The target was a DUF952 domain-containing protein from Chitinophagaceae, possibly a single domain of it.

Target sequence: MIYHVLKKADWENALQQGVYKPASLSTEGFIHASKATQVAGVLQRYFKNEKDLLLLHINEHALLEPFTYEFSESVNDEFPHIFGPMNLDAVINVEPI

Starting antibody Fv, with heavy (HC) and light (LC) chains each numbered sequentially: VH: QVQLVQSGAEVKKPGSSVKVSCKASGGILDNPLFSWVRQAPGQGLEWMGWILLSEGRTNYAQKFQGRVIITADESSNTAYMELNSLKSEDTAVYYCAKKSILENEKTGSYSNAGFGIWGQGTMVTVSS VL: DIVLTQTPLSLPVSLGDQASISCRSSQSLLYKKRNKFLHWYLQKPGQSPKLLIYKVSDRLSGVPDRFSGSGSGTDFTLKISRVEAEDLGVYFCSQLLQRNRTTFGAGTKLELK

Backbone model:
Amino acid sequence: MIYHVLKKADWENALQQGVYKPASLSTEGFIHASKATQVAGVLQRYFKNEKDLLLLHINEHALLEPFTYEFSESVNDEFPHIFGPMNLDAVINVEPI
Amino acid sequence: QVQLVQSGAEVKKPGSSVKVSCKASGGILDNPLFSWVRQAPGQGLEWMGWILLSEGRTNYAQKFQGRVIITADESSNTAYMELNSLKSEDTAVYYCAKKSILENEKTGSYSNAGFGIWGQGTMVTVSS
Amino acid sequence: DIVLTQTPLSLPVSLGDQASISCRSSQSLLYKKRNKFLHWYLQKPGQSPKLLIYKVSDRLSGVPDRFSGSGSGTDFTLKISRVEAEDLGVYFCSQLLQRNRTTFGAGTKLELK
Repeated sequence: MIYHVLKKADWENALQQGVYKPASLSTEGFIHASKATQVAGVLQRYFKNEKDLLLLHINEHALLEPFTYEFSESVNDEFPHIFGPMNLDAVINVEPI
Repeated sequence: QVQLVQSGAEVKKPGSSVKVSCKASGGILDNPLFSWVRQAPGQGLEWMGWILLSEGRTNYAQKFQGRVIITADESSNTAYMELNSLKSEDTAVYYCAKKSILENEKTGSYSNAGFGIWGQGTMVTVSS
Repeated sequence: DIVLTQTPLSLPVSLGDQASISCRSSQSLLYKKRNKFLHWYLQKPGQSPKLLIYKVSDRLSGVPDRFSGSGSGTDFTLKISRVEAEDLGVYFCSQLLQRNRTTFGAGTKLELK
């Protein structure tokens, strides 16, 4: 199980489009994801004081695009990266946070 | 360690259809992506298509579009491949396979890999 | 779809030889600057294919370190530093890139002289 934090509006747009294509795909080449233990740190570093957030629970076995863990020098840890648009049927739960 | 068990060998006449089953058991059962690959005698591997069990979504190789139908029964964790209008060149071993997600033993990180999980294969012979 | 061309189609060797197998892709497999989408399989007679190397160069657990994969973009190589009898069989490269659509090379048969 891997996880992704996004704004509610971005998830609503993904539902309308039938696929999730965040800006990081074009700017960085991948979608940022997290292990369960990394979610709290992601919220603190990148979503401090943000509202209307969702946590996606992602079954990595259902992903149609490849993924791998890559090292983040800024955090000194490895994070899962998804290399392409995410199919919505890989999302098994949507949790408000 | 997921295991893929396929239905038995079949002998078919040209113009008929065959339906091969692939049941996943053991290991992590929330692996919903099934792929089908065939191999004619003495030849290479041909990918036919996949199905994602949760939505029943399929994707087919162009060569088989219009002749192959891949279906699933999510409750039994079983995928099916049906090939219609059989010809002698459809004589092959038909495999189901699953993409592996492999853990790096040194770092504990995961990554996708190719097909690490294969069924035993189902020989389909098409003869007049 | 992406075409993978393997050379040679047959590679006769003596035990202890170094072997080298080439896989060339019709399109670059460098996706978003990552070179992680080509895989290698070994198929022994009467058996299902077995994944050997994934992500170009990563060995599956239990695969000896005499196997090495390399390459980038369109050109990839599998090397065996010292061939053993258990290494005989047919080697396939495959790509697994977008939308989980895969293709395979035609295979290279590693066989005794």

All structures and outcomes here were computational predictions, and none came from an assay.

Step 1 combined HC Leu52→Phe and LC Gln98→Arg. The leucine had rested against the target's Ala62 and Asp89, while the glutamine only grazed target Glu65. The variant ranked higher and became the parent. Phenylalanine kept both contacts and also reached target Leu64, and arginine formed a salt bridge with Glu65. Either added packing or charge pairing could have helped.

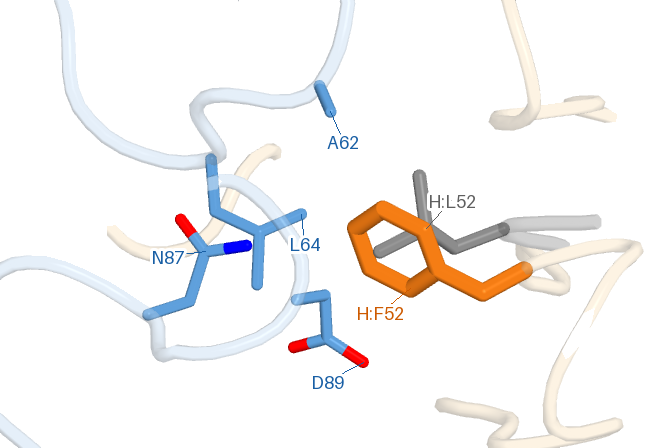
HC Leu52→Phe near target Ala62, Leu64, Asn87 and Asp89, with the old side chain gray, the new one orange and the target's residues blue. Here and below, any dashes link polar atoms that lie close in one sampled model; the text follows the consensus of the predictions, so the two can differ.

Step 2 paired HC Asp30→Arg with HC Ser111→Asp. The aspartate's backbone had hydrogen-bonded to target Asn59, and the serine had lain against target Thr68. This design was far inferior by the score. Its position on the target could not be modelled reliably, so neither mutation could be singled out.

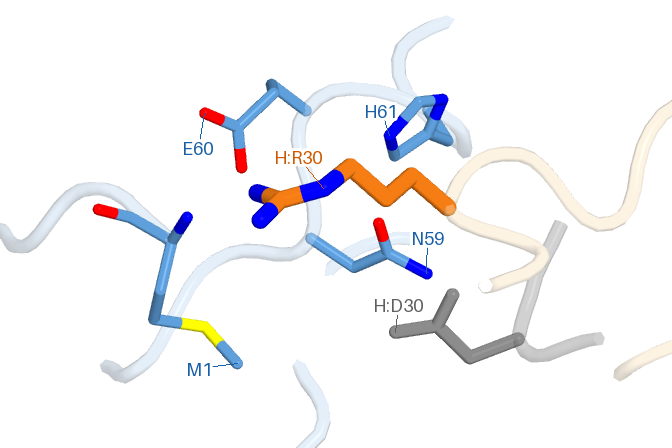
HC Asp30→Arg near target Met1, Asn59, Glu60 and His61, with the variant overlaid on the parent's pose.

In step 3, HC Tyr110→Arg replaced a residue that touched target Tyr69 and made backbone hydrogen bonds to it and Thr68. The result ranked better and was carried forward. Arginine retained the backbone pairing with Tyr69 and added a salt bridge to target Glu60. That bridge plausibly outweighed the one lost between LC Lys36 and target Glu70.

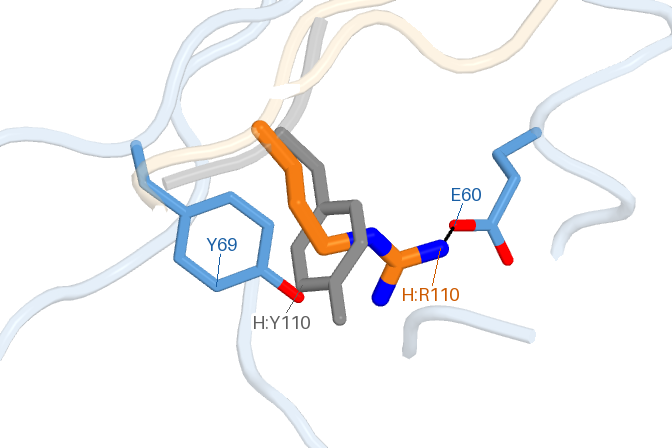
HC Tyr110→Arg with target Glu60 and Tyr69.

Step 4 introduced LC Tyr31→Pro, where the tyrosine had only brushed target Gly29. Superior by the score, this became the new parent. Proline made no lasting target contact, and elsewhere LC Arg34 regained its packing against target Glu70 while several HC contacts disappeared. Proline restricts the backbone and may have steadied the loop, but the contacts did not explain the gain.

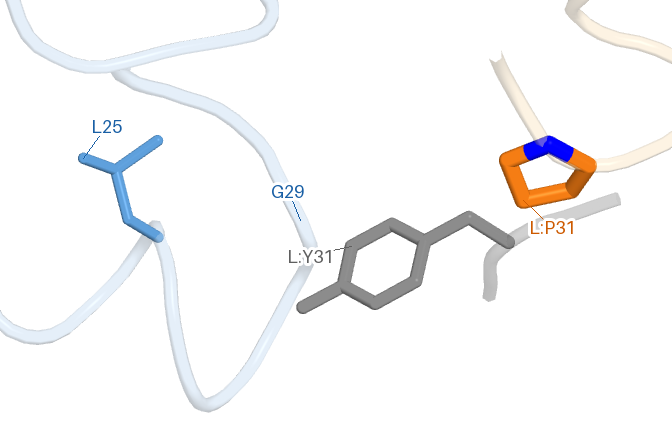
LC Tyr31→Pro near target Leu25 and Gly29.

Step 5 tested HC Ser109→Asp. The serine had touched target Tyr69 and hydrogen-bonded to target Glu78. The variant ranked lower. Aspartate still met Tyr69, but the hydrogen bond gave way to two neighboring negative charges, which probably repelled each other.

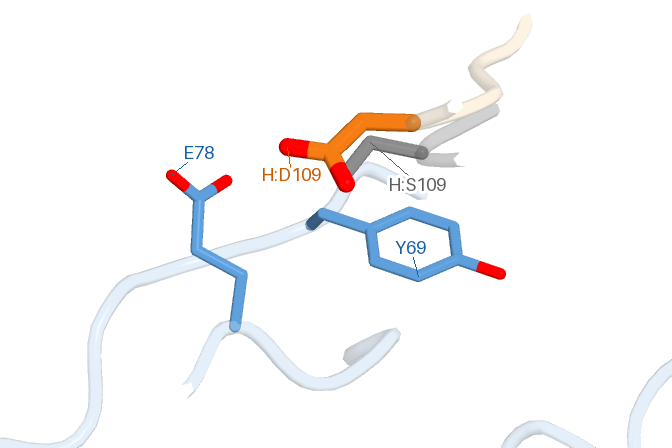
HC Ser109→Asp with target Tyr69 and Glu78.

In step 6, HC Asn31→Tyr changed a residue lying against target His61. It ranked worse than the parent. Tyrosine kept that contact and hydrogen-bonded to the backbone of target Leu63, but HC Pro32 lost target Ala62 and HC Leu33 lost target Leu64. The larger ring seemed to unseat its neighbors, despite some new contacts nearby.

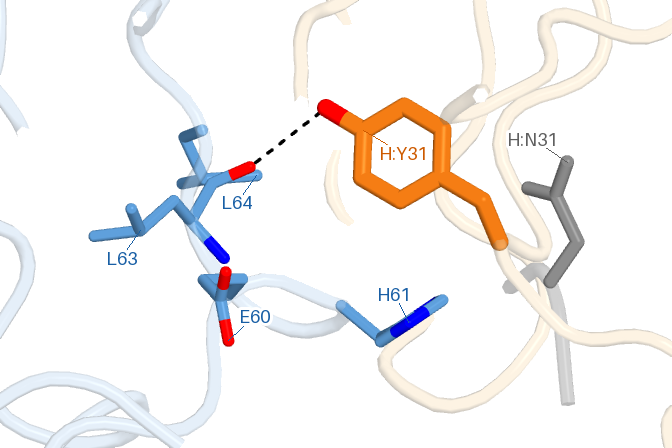
HC Asn31→Tyr near target Glu60, His61, Leu63 and Leu64, with the parent overlaid on the variant's pose.

Step 7 made LC Leu97→Gly, at a position that scarcely reached target Pro66. The design was inferior by the score. Glycine only skimmed target Glu65, and LC Arg34 lost its hold on target Glu70 and Phe83, although LC Lys33 took up a bridge to Glu70. The leucine may have supported the light-chain loops, a role that flexible glycine would fill poorly.

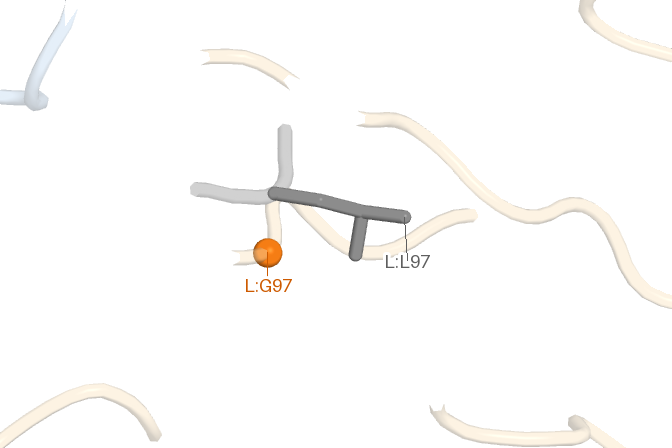
LC Leu97→Gly, with no target residue close enough to be drawn.

Step 8 was the reversion HC Arg110→Tyr. In this parent, arginine lay against target Glu60 and Phe67, formed a salt bridge with Glu60 and hydrogen-bonded to the backbone of target Met1. The variant ranked far lower. Tyrosine touched Glu60, Phe67 and Tyr69, but offered Glu60 only a hydrogen bond and lost Met1. Together with step 3, this suggested that positive charge was useful here.

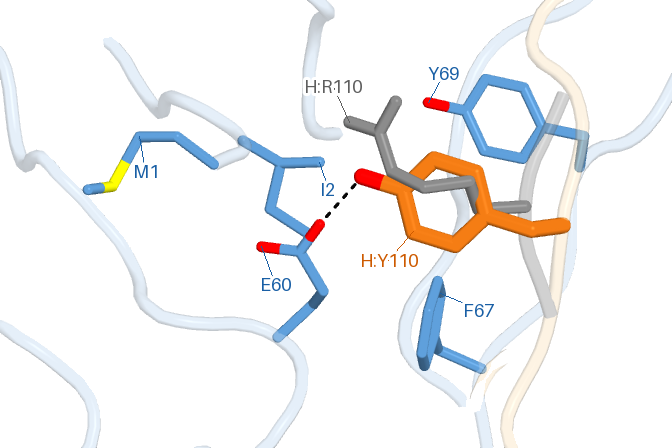
HC Arg110→Tyr among target Met1, Ile2, Glu60, Phe67 and Tyr69.

Step 9 tried HC Asn31→Arg, again changing the neighbor of target His61. It ranked much worse. Arginine left His61 for the backbone of target Asp89, and the distant salt bridge between LC Arg98 and target Glu65 disappeared. As with tyrosine, a larger side chain appeared to disturb the fit.

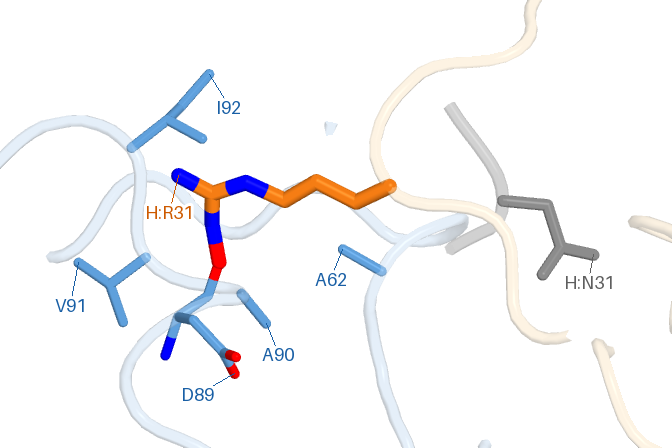
HC Asn31→Arg near target Ala62, Asp89, Ala90, Val91 and Ile92, with the parent overlaid on the variant's pose.

In step 10, LC Arg98→His replaced a residue that formed a salt bridge with target Glu65 and hydrogen-bonded to the backbone of target Phe83. The two designs ranked about equally, and the parent was kept. Histidine preserved the Phe83 bond, and both touched and hydrogen-bonded to Glu65. Reaching both partners apparently mattered more than carrying a full charge.

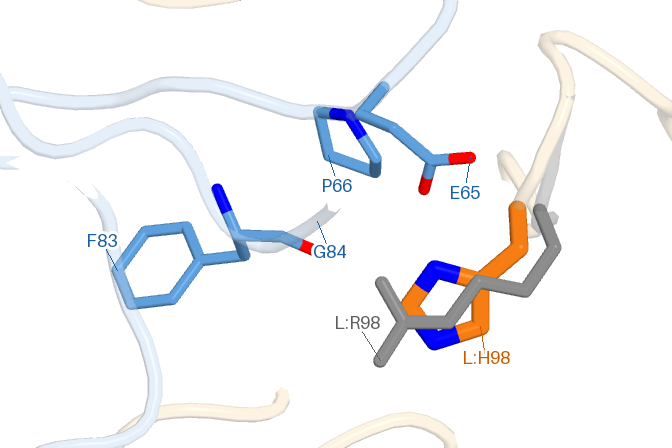
LC Arg98→His with target Glu65, Pro66, Phe83 and Gly84.

Step 11 made LC Arg99→Tyr, where the arginine had bonded to target Glu65 through its own backbone. The variant ranked lower. That bond survived, but LC Arg34 lost target Glu70 and HC Ser109 lost target Tyr69, while other hydrogen bonds formed. The cost may have come from these indirect shifts or from removing positive charge near an acidic surface.

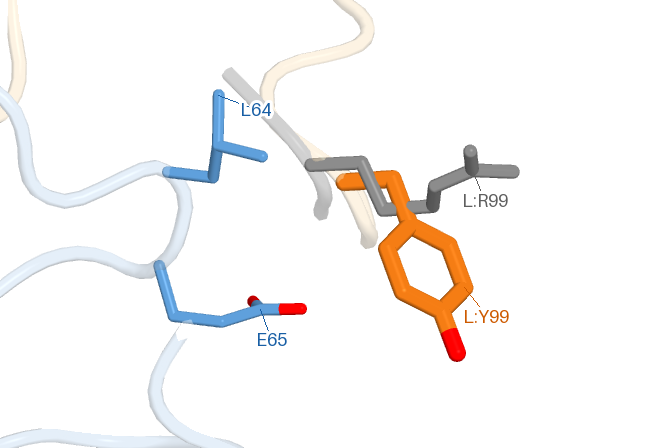
LC Arg99→Tyr beside target Leu64 and Glu65.

Step 12 introduced LC Phe37→Lys. The ring had nestled against target Pro66, Phe67, Thr68 and Phe83. By the score, the result was far inferior. Lysine gained a salt bridge to target Glu65 but kept only Pro66 of the old partners, and LC Asn100 lost its backbone bond to target Leu64. A charge pair seemingly could not replace broad aromatic packing.

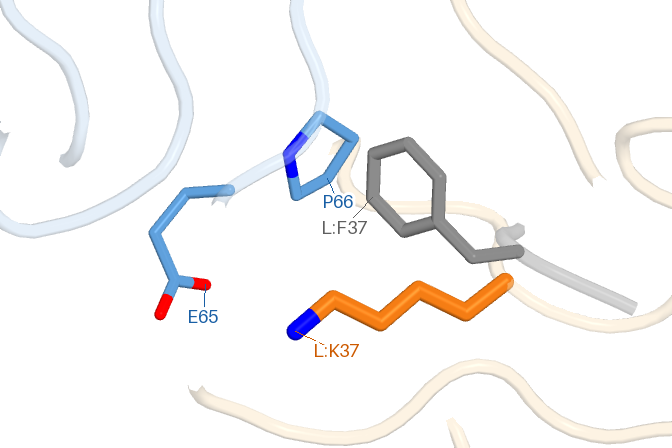
LC Phe37→Lys with target Glu65 and Pro66, the parent overlaid on the variant's pose.

In step 13, HC Trp50→Asn exchanged a ring that pressed on target Leu64. The design ranked far worse. Asparagine had no persistent target contact, HC Leu33 also lost Leu64, and HC Arg57 lost its salt bridge to target Asp89. Although HC Phe52 and HC Arg57 now touched Leu64, they probably could not replace tryptophan's large nonpolar face.

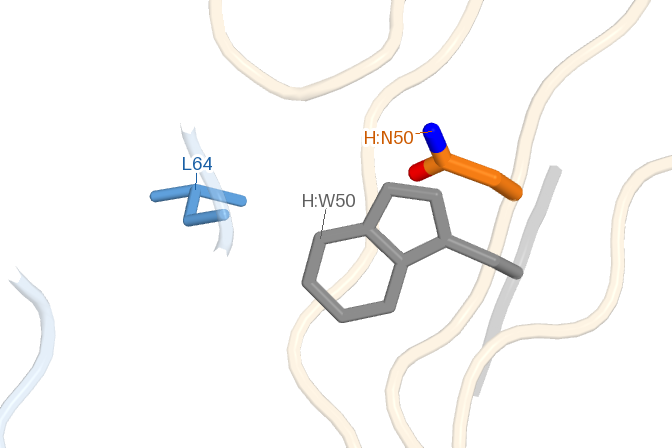
HC Trp50→Asn beside target Leu64.

Step 14 combined HC Arg110→Tyr with HC Asn112→Asp. The arginine had engaged target Met1, Glu60 and Phe67, while the asparagine touched Phe67 and hydrogen-bonded to its backbone. The variant ranked about level with the parent, which stayed. Tyrosine lay against Phe67 and target Tyr69, pairing backbones with the latter, and aspartate kept the Phe67 bonds and added target Pro66. Since tyrosine alone had ranked far lower, aspartate appeared to compensate, perhaps by changing how the loop sat.

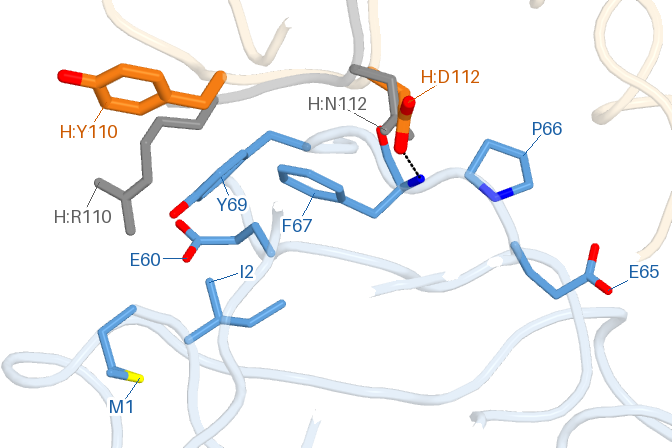
HC Arg110→Tyr and HC Asn112→Asp near target Met1, Glu60, Glu65, Pro66, Phe67 and Tyr69.

Step 15 joined HC Asn31→Tyr and HC Ser109→Asp, whose original residues had met target His61 and target Tyr69 and Glu78, respectively. The pair ranked much lower. Tyrosine again bonded to the backbone of target Leu63 as its neighbors lost target Ala62 and Leu64, and aspartate again sat near the like charge of Glu78. The penalties seen separately appeared to accumulate.

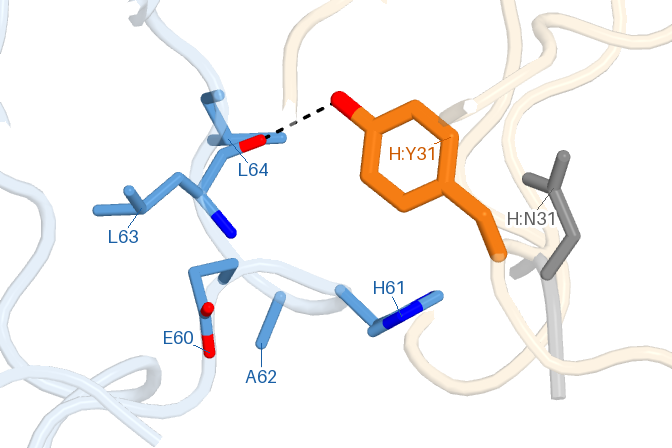
HC Asn31→Tyr near target Glu60, His61, Ala62, Leu63 and Leu64, with the parent overlaid on the variant's pose.

Step 16 paired HC Leu33→Lys with HC Phe52→Tyr. Leucine had packed against target Leu64, and phenylalanine against target Ala62 and Asp89. The design was greatly inferior by the score. Lysine hardly reached Leu64, tyrosine traded its predecessor's partners for Leu64, and LC Asn100 stopped packing there. Added polarity around this hydrophobic residue was a likely cause, though the mutations were not tested separately.

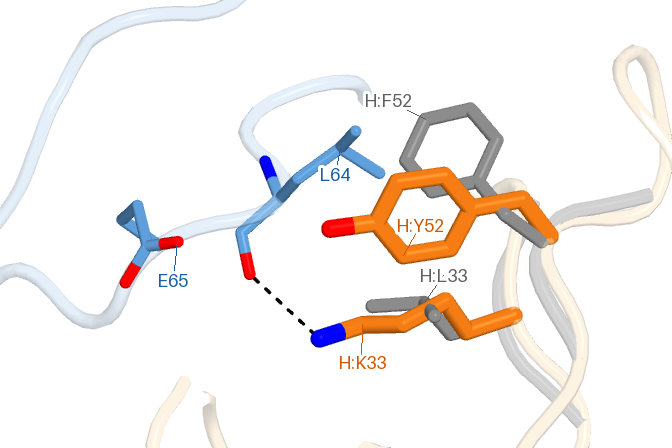
HC Leu33→Lys and HC Phe52→Tyr near target Leu64 and Glu65, with the parent overlaid on the variant's pose.

Step 17 tested HC Arg110→Ile, at the position that engaged target Met1, Glu60 and Phe67. It ranked worse. Isoleucine touched Phe67 and target Tyr69 and paired with the Tyr69 backbone, but lost Met1 and Glu60. Like tyrosine on its own, it supplied packing that apparently fell short of arginine's polar contacts.

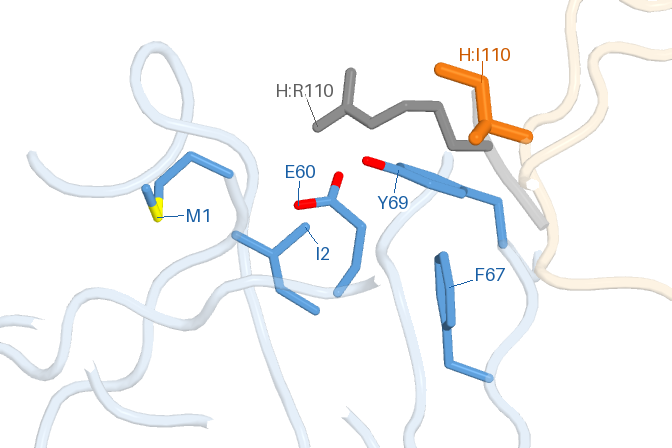
HC Arg110→Ile among target Met1, Ile2, Glu60, Phe67 and Tyr69.

The best design overall was the parent established in step 4, carrying HC Leu52→Phe, HC Tyr110→Arg, LC Tyr31→Pro and LC Gln98→Arg. It ranked far higher than the starting antibody, and its interface was predicted with confidence.

Final sequence: VH: QVQLVQSGAEVKKPGSSVKVSCKASGGILDNPLFSWVRQAPGQGLEWMGWIFLSEGRTNYAQKFQGRVIITADESSNTAYMELNSLKSEDTAVYYCAKKSILENEKTGSRSNAGFGIWGQGTMVTVSS VL: DIVLTQTPLSLPVSLGDQASISCRSSQSLLPKKRNKFLHWYLQKPGQSPKLLIYKVSDRLSGVPDRFSGSGSGTDFTLKISRVEAEDLGVYFCSQLLRRNRTTFGAGTKLELK

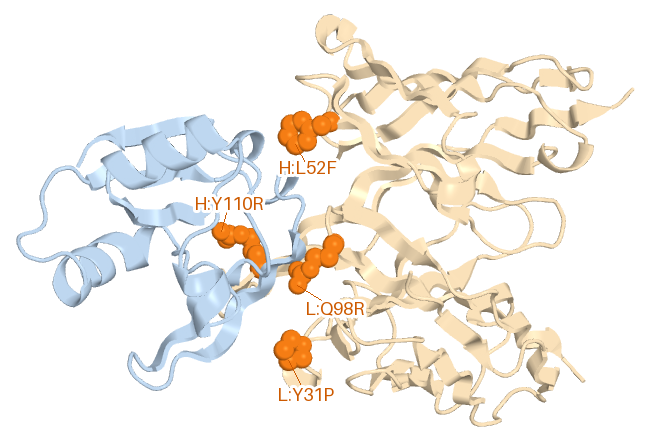
The whole final complex, with the target pale blue, the binder pale orange and side chains that differ from the start as orange spheres.

The predictions favored a binder that covered the target's exposed nonpolar residues and complemented the acids around them. Target Leu64 and Ala62 suited hydrophobic side chains at HC Leu33, Trp50 and Phe52, while the patch of target Pro66, Phe67, Thr68 and Phe83 suited the aromatic LC Phe37. Hydrogen bonds from HC Asn112 to target Phe67, and from LC Arg99 and Asn100 to target Glu65 and Leu64, ran along the same stretch.

Among the target's acids, Glu60 favored HC Arg110, although tyrosine there ranked comparably when accompanied by HC Asp112. Glu65 accepted arginine or histidine at LC 98, Glu78 suited the neutral donor HC Ser109, and Glu70 and Asp89 paired with LC Arg34 and HC Arg57. Away from direct contact, the predictions preferred proline to tyrosine at LC 31, and leucine to glycine at LC 97. They disfavored bulky residues at HC 31, tyrosine at LC 99, negative charge beside target Glu78, and polar replacements for the hydrophobic anchors, even one that gained a salt bridge.